# Mutating a minibinder against a cyanobacterial DUF3122 protein

The target is a DUF3122 domain-containing protein from Cyanophyceae.

Target sequence: MLGFTCPAQARLQEIEEAPEQMVYQSRQAVRDQQNQTWQIIAYQRVKAGQISDPYLRVVGFPGIVRIDAELPLIMSNALGDRFAAPPAFDNLFTDTTHPESHIAQYDLADVIPRLNIAVPLRLEIPSPEKAVINISPSALFEWQNLSRTSQGKTQE

Starting binder: NLEEEREFLREVEENIYSEEAYDEVIKKLEKKLKRQSDPSMIILLKELIRGFKKLKKVSDEDEKRDIRMNIQSAIQFFFLELEEEENQ

Predicted structure:
Amino acid sequence: MLGFTCPAQARLQEIEEAPEQMVYQSRQAVRDQQNQTWQIIAYQRVKAGQISDPYLRVVGFPGIVRIDAELPLIMSNALGDRFAAPPAFDNLFTDTTHPESHIAQYDLADVIPRLNIAVPLRLEIPSPEKAVINISPSALFEWQNLSRTSQGKTQE
Amino acid sequence: NLEEEREFLREVEENIYSEEAYDEVIKKLEKKLKRQSDPSMIILLKELIRGFKKLKKVSDEDEKRDIRMNIQSAIQFFFLELEEEENQ
């Protein structure tokens, strides 16, 4: 028996938002070094056979935390990999002039192909307290499957 | 009663896409807000009420999707608060 096998709970959610509109998402609740809870939602939409970029939505507790949503999300692991996911102020989701201070969104298109799911990924949220969260290998596996599932559905 | 609270939140979540139910959901949320004394839950109830009220006013489908994601996140924080309360 392997000591770190993916648990049955680590699965993508598939949501039909409207006819021919699907969203595939991985949602995790993770605590930072100050024991504040963050919701981390990796998702990708398919609309009429067209696949969006994968995005990461980072949500802190409203009124308690703040994110500098103009700054990129810094990602790193113990193997020395380091990425910067750019802000995604997509017209479909958020007005870039009036973002919710506890919510930010990032583009994962260049991140997902570079993931090493054998190790956790450290995220430094651009906040005044520099909140740090660690994304488990099983959650990273879900992020990789996000892209594969979305592409599989469009090729049917 | 924590299970009643969880059942209510499931009902709220199930109605995120049911525009005909928004008025009733808002009314129920406002009723709960009047009796709530926990600061964290007050914040979350206000976020939910604001979200559903915005859903009634906005016509752009992409903006509605964004508001719905915000509502879902507030609901999940509410579930997490109930779990912490259960451990007391």

All structures and mutation effects here are inferred from computed predictions rather than measured.

## Trial 1: F77W

Phe77, on the binder's helix 4, rests against the target's Thr37, Gln39, Val59, Gly60, Phe61 and Pro62. Changing it to tryptophan gives a far poorer predicted binder than the starting design, which remains the reference.

The variant has no reliable pose, so its contacts cannot be read. A site that closely surrounds a phenyl ring may struggle to accommodate the larger indole.

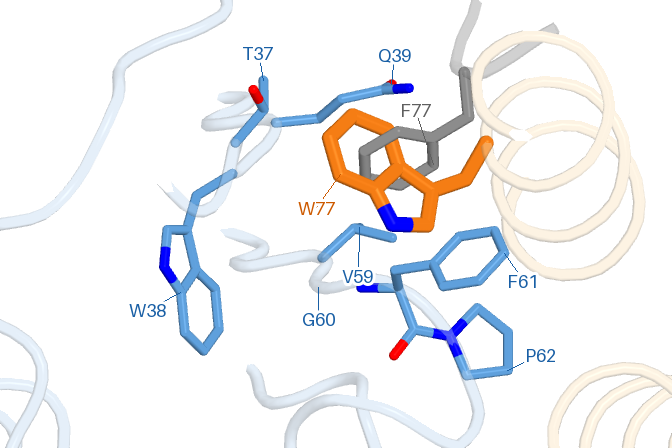
F77W beside target Thr37, Gln39 and Val59 through Pro62, with the old side chain gray, the new one orange and target residues blue. Each close-up shows one of several predicted models, with close polar atoms joined by dashes; the text counts only contacts that most of the models share.

## Trial 2: L44F and N70T

Binder Leu44, on helix 3, touches target Phe61 and Pro62, while Asn70 on helix 4 hydrogen-bonds to target Arg57. The double mutant scores far below the reference and is dropped.

Phe44 and Thr70 keep the same partners, and binder Leu80 gains a contact with target Ala29, so the contacts do not explain the loss. Extra bulk at 44 or a β-branched residue within helix 4 could be responsible, but the two cannot be separated.

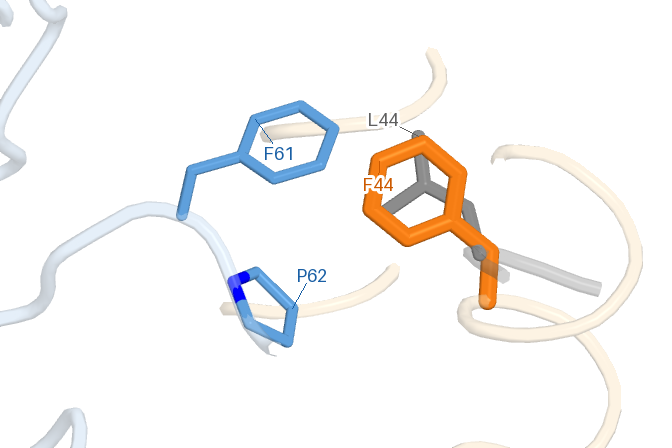
L44F next to target Phe61 and Pro62.

## Trial 3: S40R and Q76L

Ser40 on the binder's helix 3 lies against target Phe61, and Gln76 on helix 4 only grazes target Arg27 and Gln39. Together the mutations are predicted to be beneficial, and this design becomes the reference.

Arg40 still meets Phe61, while Leu76 now packs against Arg27 and Gln39. Elsewhere, binder Arg50 gains a hydrogen bond and packing with target His98, and binder Asp62 forms a salt bridge with target Arg45. Leucine plausibly covers the nonpolar stretches of its neighbors better than glutamine, and arginine offers an aromatic ring more surface than serine. Neither mutation can be credited alone.

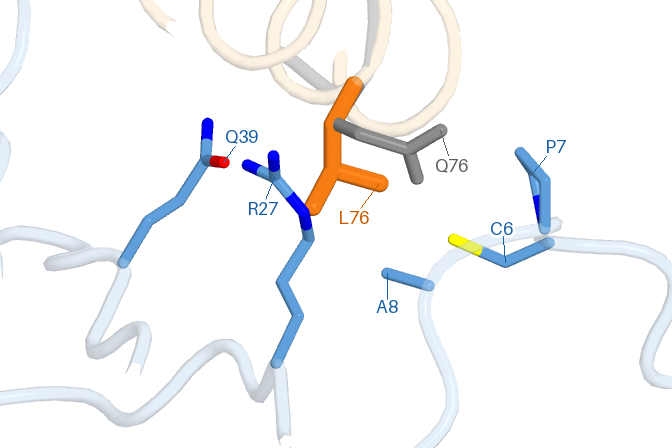
Q76L with target Arg27, Gln39 and Cys6 through Ala8.

## Trial 4: R40K and M69F

The binder's Arg40 contacts target Phe61, and its Met69, on helix 4, sits against target Tyr43 and Arg57. This pair scores below the reference, so both original residues stay.

Lys40 and Phe69 touch the same target residues as before. The hydrogen bond from binder Arg50 to target His98 disappears, as does a close approach between binder Glu47 and target Glu100, both negative. A rigid ring may fit less well than flexible methionine, or lysine may cover Phe61 less well than arginine. The contacts do not settle it.

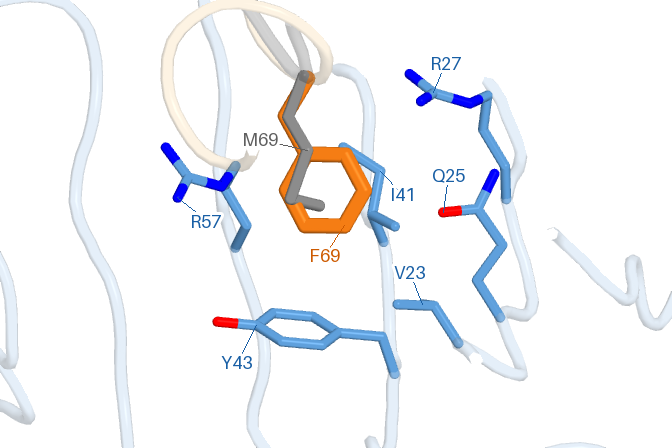
M69F among target Val23, Gln25, Arg27, Ile41, Tyr43 and Arg57.

## Trial 5: F77W

Tryptophan is tried again, now in the design carrying Arg40 and Leu76, where binder Phe77 still touches target Thr37, Gln39 and Val59 through Pro62. The mutation is predicted to be deleterious, though less severely than before, and is not kept.

This time there is a pose to inspect. Trp77 reaches target Trp38 and hydrogen-bonds to the Gly60 backbone, but gives up Val59 and Pro62. Binder Asp62 also loses its salt bridge to target Arg45, and binder Arg65 comes near the like-charged target Lys47. The indole seems to sit differently, and a new hydrogen bond apparently cannot make up for the poorer fit.

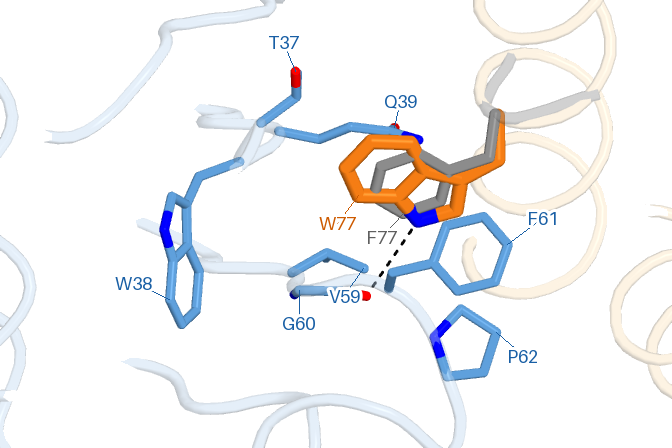
F77W with target Thr37 through Gln39 and Val59 through Pro62.

## Trial 6: R50S

From the binder's helix 3, Arg50 packs and hydrogen-bonds with target His98 and forms a salt bridge with Glu100. The serine variant scores about level with the reference, which stays in place.

Ser50 makes no lasting contact with the target. Arginine's interactions therefore look dispensable, perhaps because polar pairs at an interface edge gain little over being solvated by water.

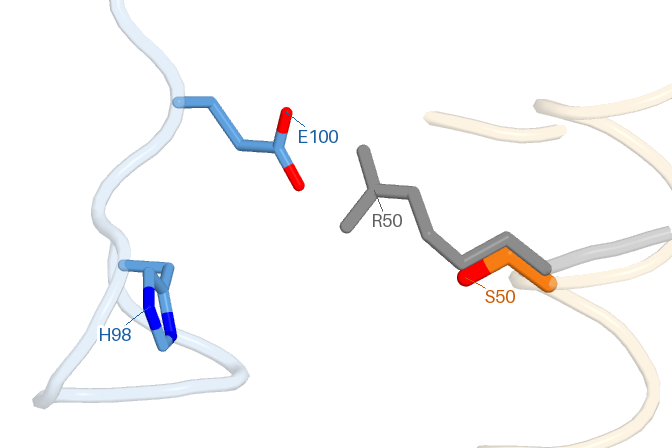
R50S near target His98 and Glu100.

## Trial 7: R65E

Binder Arg65, on helix 4, touches target Glu17 and lies close to another positive charge, target Arg45. Reversing its charge is predicted to be neutral, and the mutation is not carried forward.

Glu65 still touches Glu17, which is now the like-charged neighbor. Binder Asp62 switches its salt bridge from target Arg45 to Lys47, and binder Arg50 loses its hydrogen bond to target His98. With both charges nearby on the target, the mutation probably just trades one repulsion for another.

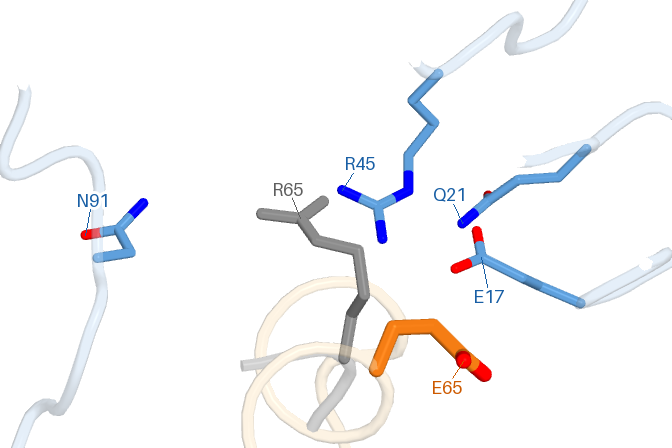
R65E with target Glu17, Gln21, Arg45 and Asn91.

## Trial 8: R40Y and R50H

In the reference, binder Arg40 leans on target Phe61, and binder Arg50 engages target His98 and Glu100. Replacing both gives neither a better nor a poorer predicted binder, so the arginines remain.

Tyr40 touches target Ile64 as well as Phe61. His50 keeps the His98 packing and hydrogen-bonds to Asp95, without the Glu100 salt bridge. Binder Glu47 gains a hydrogen bond to His98, while binder Asp66 leaves target Leu92 and approaches the like-charged Glu100. Both positions seem tolerant, although opposing effects could be cancelling.

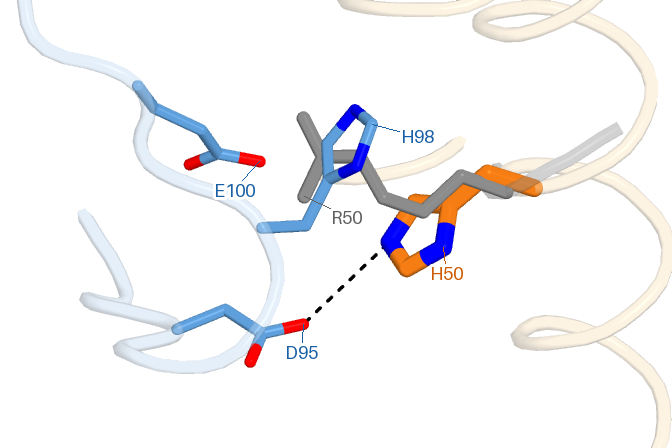
R50H beside target Asp95, His98 and Glu100.

## Trial 9: M69R

Binder Met69 is tucked against target Tyr43 and Arg57. With arginine here, the design scores far below the reference and is discarded.

No trustworthy pose emerges. A likely explanation is that the mutation forces a positive charge into a packed site right beside Arg57, where uncharged methionine fits without repulsion.

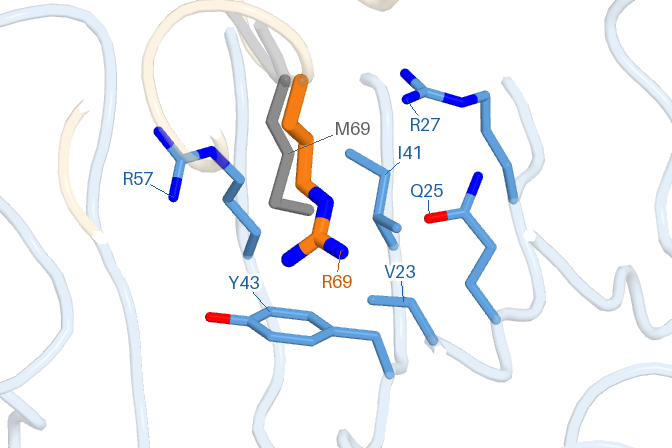
M69R overlaid on the reference pose, with target Val23, Gln25, Arg27, Ile41, Tyr43 and Arg57.

## Trial 10: E63W

Glu63 on the binder's helix 4 touches target Phe93. Tryptophan is predicted to make no real difference, and the reference is unchanged.

Trp63 also contacts Phe93 but finds no further partner, while binder Arg50 loses touch with target His98. Pairing two aromatic residues sounds attractive, but this spot may be too exposed to bury much of the ring.

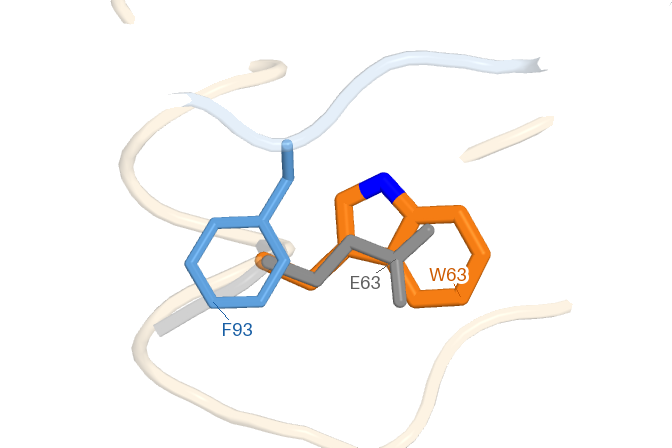
E63W next to target Phe93.

## Trial 11: D66Y

The binder's Asp66, on helix 4, forms a salt bridge with target Arg57, touches Leu92 and hydrogen-bonds to the Phe93 backbone. The tyrosine variant is a poorer predicted binder and is set aside.

Tyr66 packs against Arg57 and Phe93 but makes neither polar interaction, and binder Arg50 again parts from target His98. The short carboxylate probably matters because it balances Arg57 beside the packed region around binder Met69, which a neutral ring cannot do.

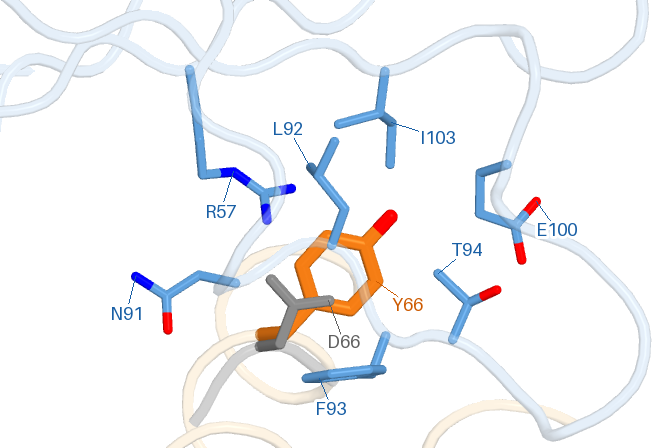
D66Y with target Arg57, Asn91 through Thr94, Glu100 and Ile103.

## Trial 12: R65F

Binder Arg65 touches target Glu17 and sits near the like-charged Arg45. Phenylalanine scores above the reference, and this variant takes its place.

Phe65 packs against target Glu17, Val23, Tyr43 and Arg45, and binder Asp62 gains a salt bridge with target Lys47. That bridge also appeared with Glu65, without benefit, so the ring is the likelier cause. It seems to cover a nonpolar patch that neither charged residue used, while avoiding repulsion from Glu17 or Arg45.

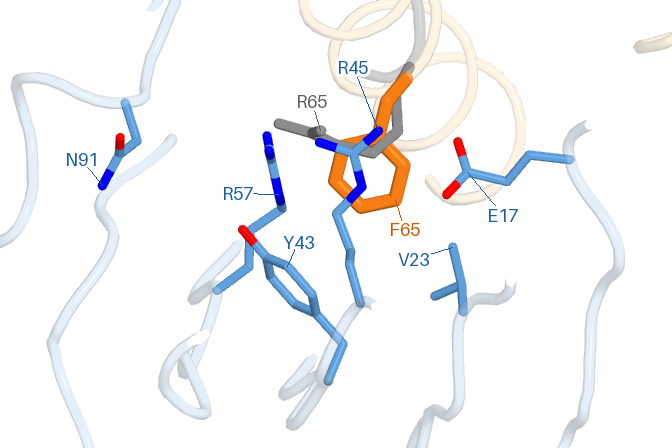
R65F among target Glu17, Val23, Tyr43, Arg45, Arg57 and Asn91.

## Trial 13: D66G and F77G

In the new reference, binder Asp66 pairs with target Arg57 and touches Phe93, while binder Phe77 occupies its site between target Thr37, Gln39 and Val59 through Pro62. Removing both side chains is predicted to be strongly deleterious, and the reference stands.

The glycines scarcely reach the target, and the binder shifts. Its Leu44 loses target Phe61 and Pro62, and its Ile43 loses Phe61, although binder Phe78 moves onto that ring and Arg50 and Lys54 find new contacts. Losing two anchors probably explains the drop, and glycine may also weaken the helix. Each mutation's share is unknown.

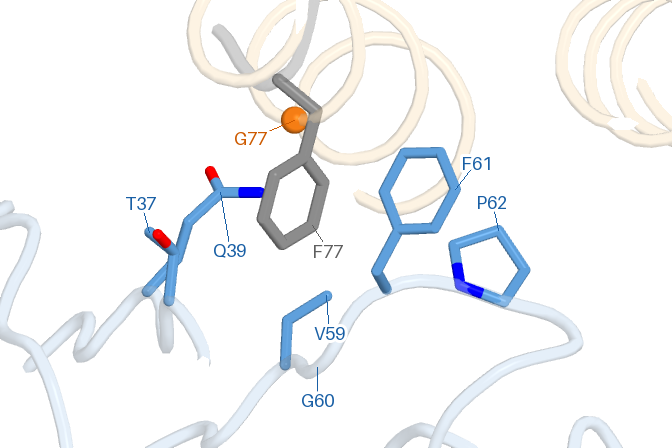
F77G with target Thr37, Gln39 and Val59 through Pro62.

## Trial 14: Q72V and L76Y

On the binder's helix 4, Gln72 hydrogen-bonds to target Arg27, and Leu76 lies against Arg27 and Gln39. The pair scores much the same as the reference and is not adopted.

Val72 only brushes Arg27. Tyr76 keeps leucine's partners, adds target Ala29 and hydrogen-bonds to the Pro7 backbone. Binder Lys54 gains a salt bridge with target Glu100, while binder Tyr17 loses target Ile15. Gains at 76 may offset the loss at 72, or both changes may matter little.

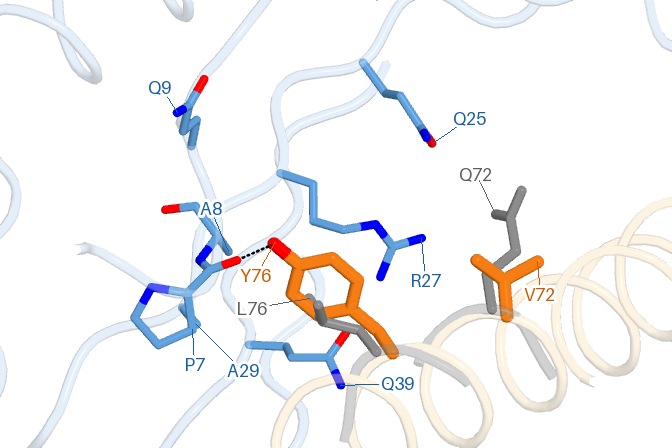
L76Y and Q72V with target Pro7 through Gln9, Gln25, Arg27, Ala29 and Gln39.

## Trial 15: E63L

Binder Glu63 rests against target Phe93. The predicted effect of leucine is neutral, so glutamate stays.

Leu63 touches target Thr94 and Asp95 instead, and binder Arg50 loses a salt bridge to Asp95. As with tryptophan, added hydrophobicity brings nothing, which suggests a peripheral position.

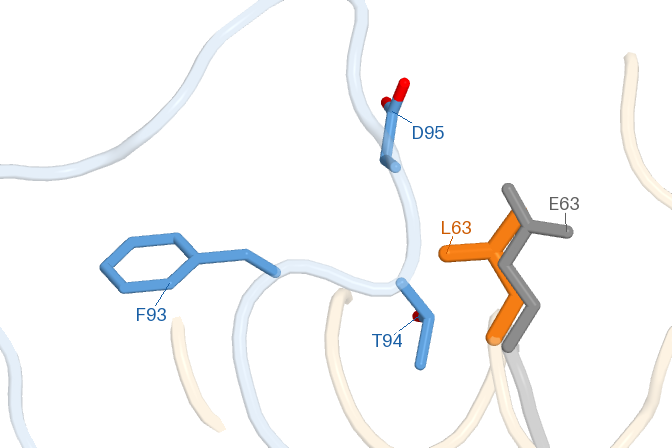
E63L beside target Phe93, Thr94 and Asp95.

## The best design and what the target wants

The best design comes from trial 12 and carries S40R, R65F and Q76L. It scores far above the starting binder and has a confidently predicted interface.

Final binder: NLEEEREFLREVEENIYSEEAYDEVIKKLEKKLKRQSDPRMIILLKELIRGFKKLKKVSDEDEKFDIRMNIQSAILFFFLELEEEENQ

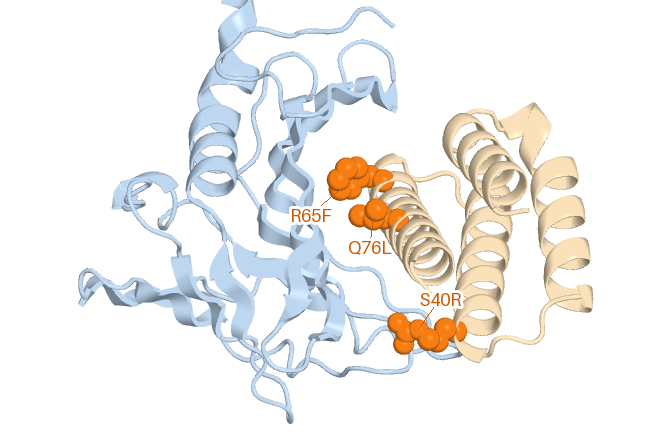
The final complex, with the target pale blue, the binder pale orange and side chains that differ from the start as orange spheres.

The predictions favor a binder whose helix 4 lays well-fitted, uncharged side chains across the target's strands. That means phenylalanine at 77 beside the target's Gly60–Pro62 loop, methionine at 69 against Tyr43 and Arg57, and phenylalanine at 65 over Val23 and Tyr43. Target Arg57 appears to want polar partners too, supplied by binder Asp66 and Asn70.

On helix 3, binder Ile43 and Leu44 cover target Phe61 and Pro62. Arg40 and Leu76 are favored as a pair, and tyrosine is tolerated at either position in the combinations tried. Binder positions 50 and 63 seem to contribute little.

The predictions argue against tryptophan at 77, a positive charge at 69, tyrosine in place of Asp66, and stripping 66 and 77 to glycine. The pairs L44F with N70T and R40K with M69F are also disfavored. Extra bulk is worth adding where it can cover unused nonpolar surface, as at 65, and is best avoided where a side chain already fits closely.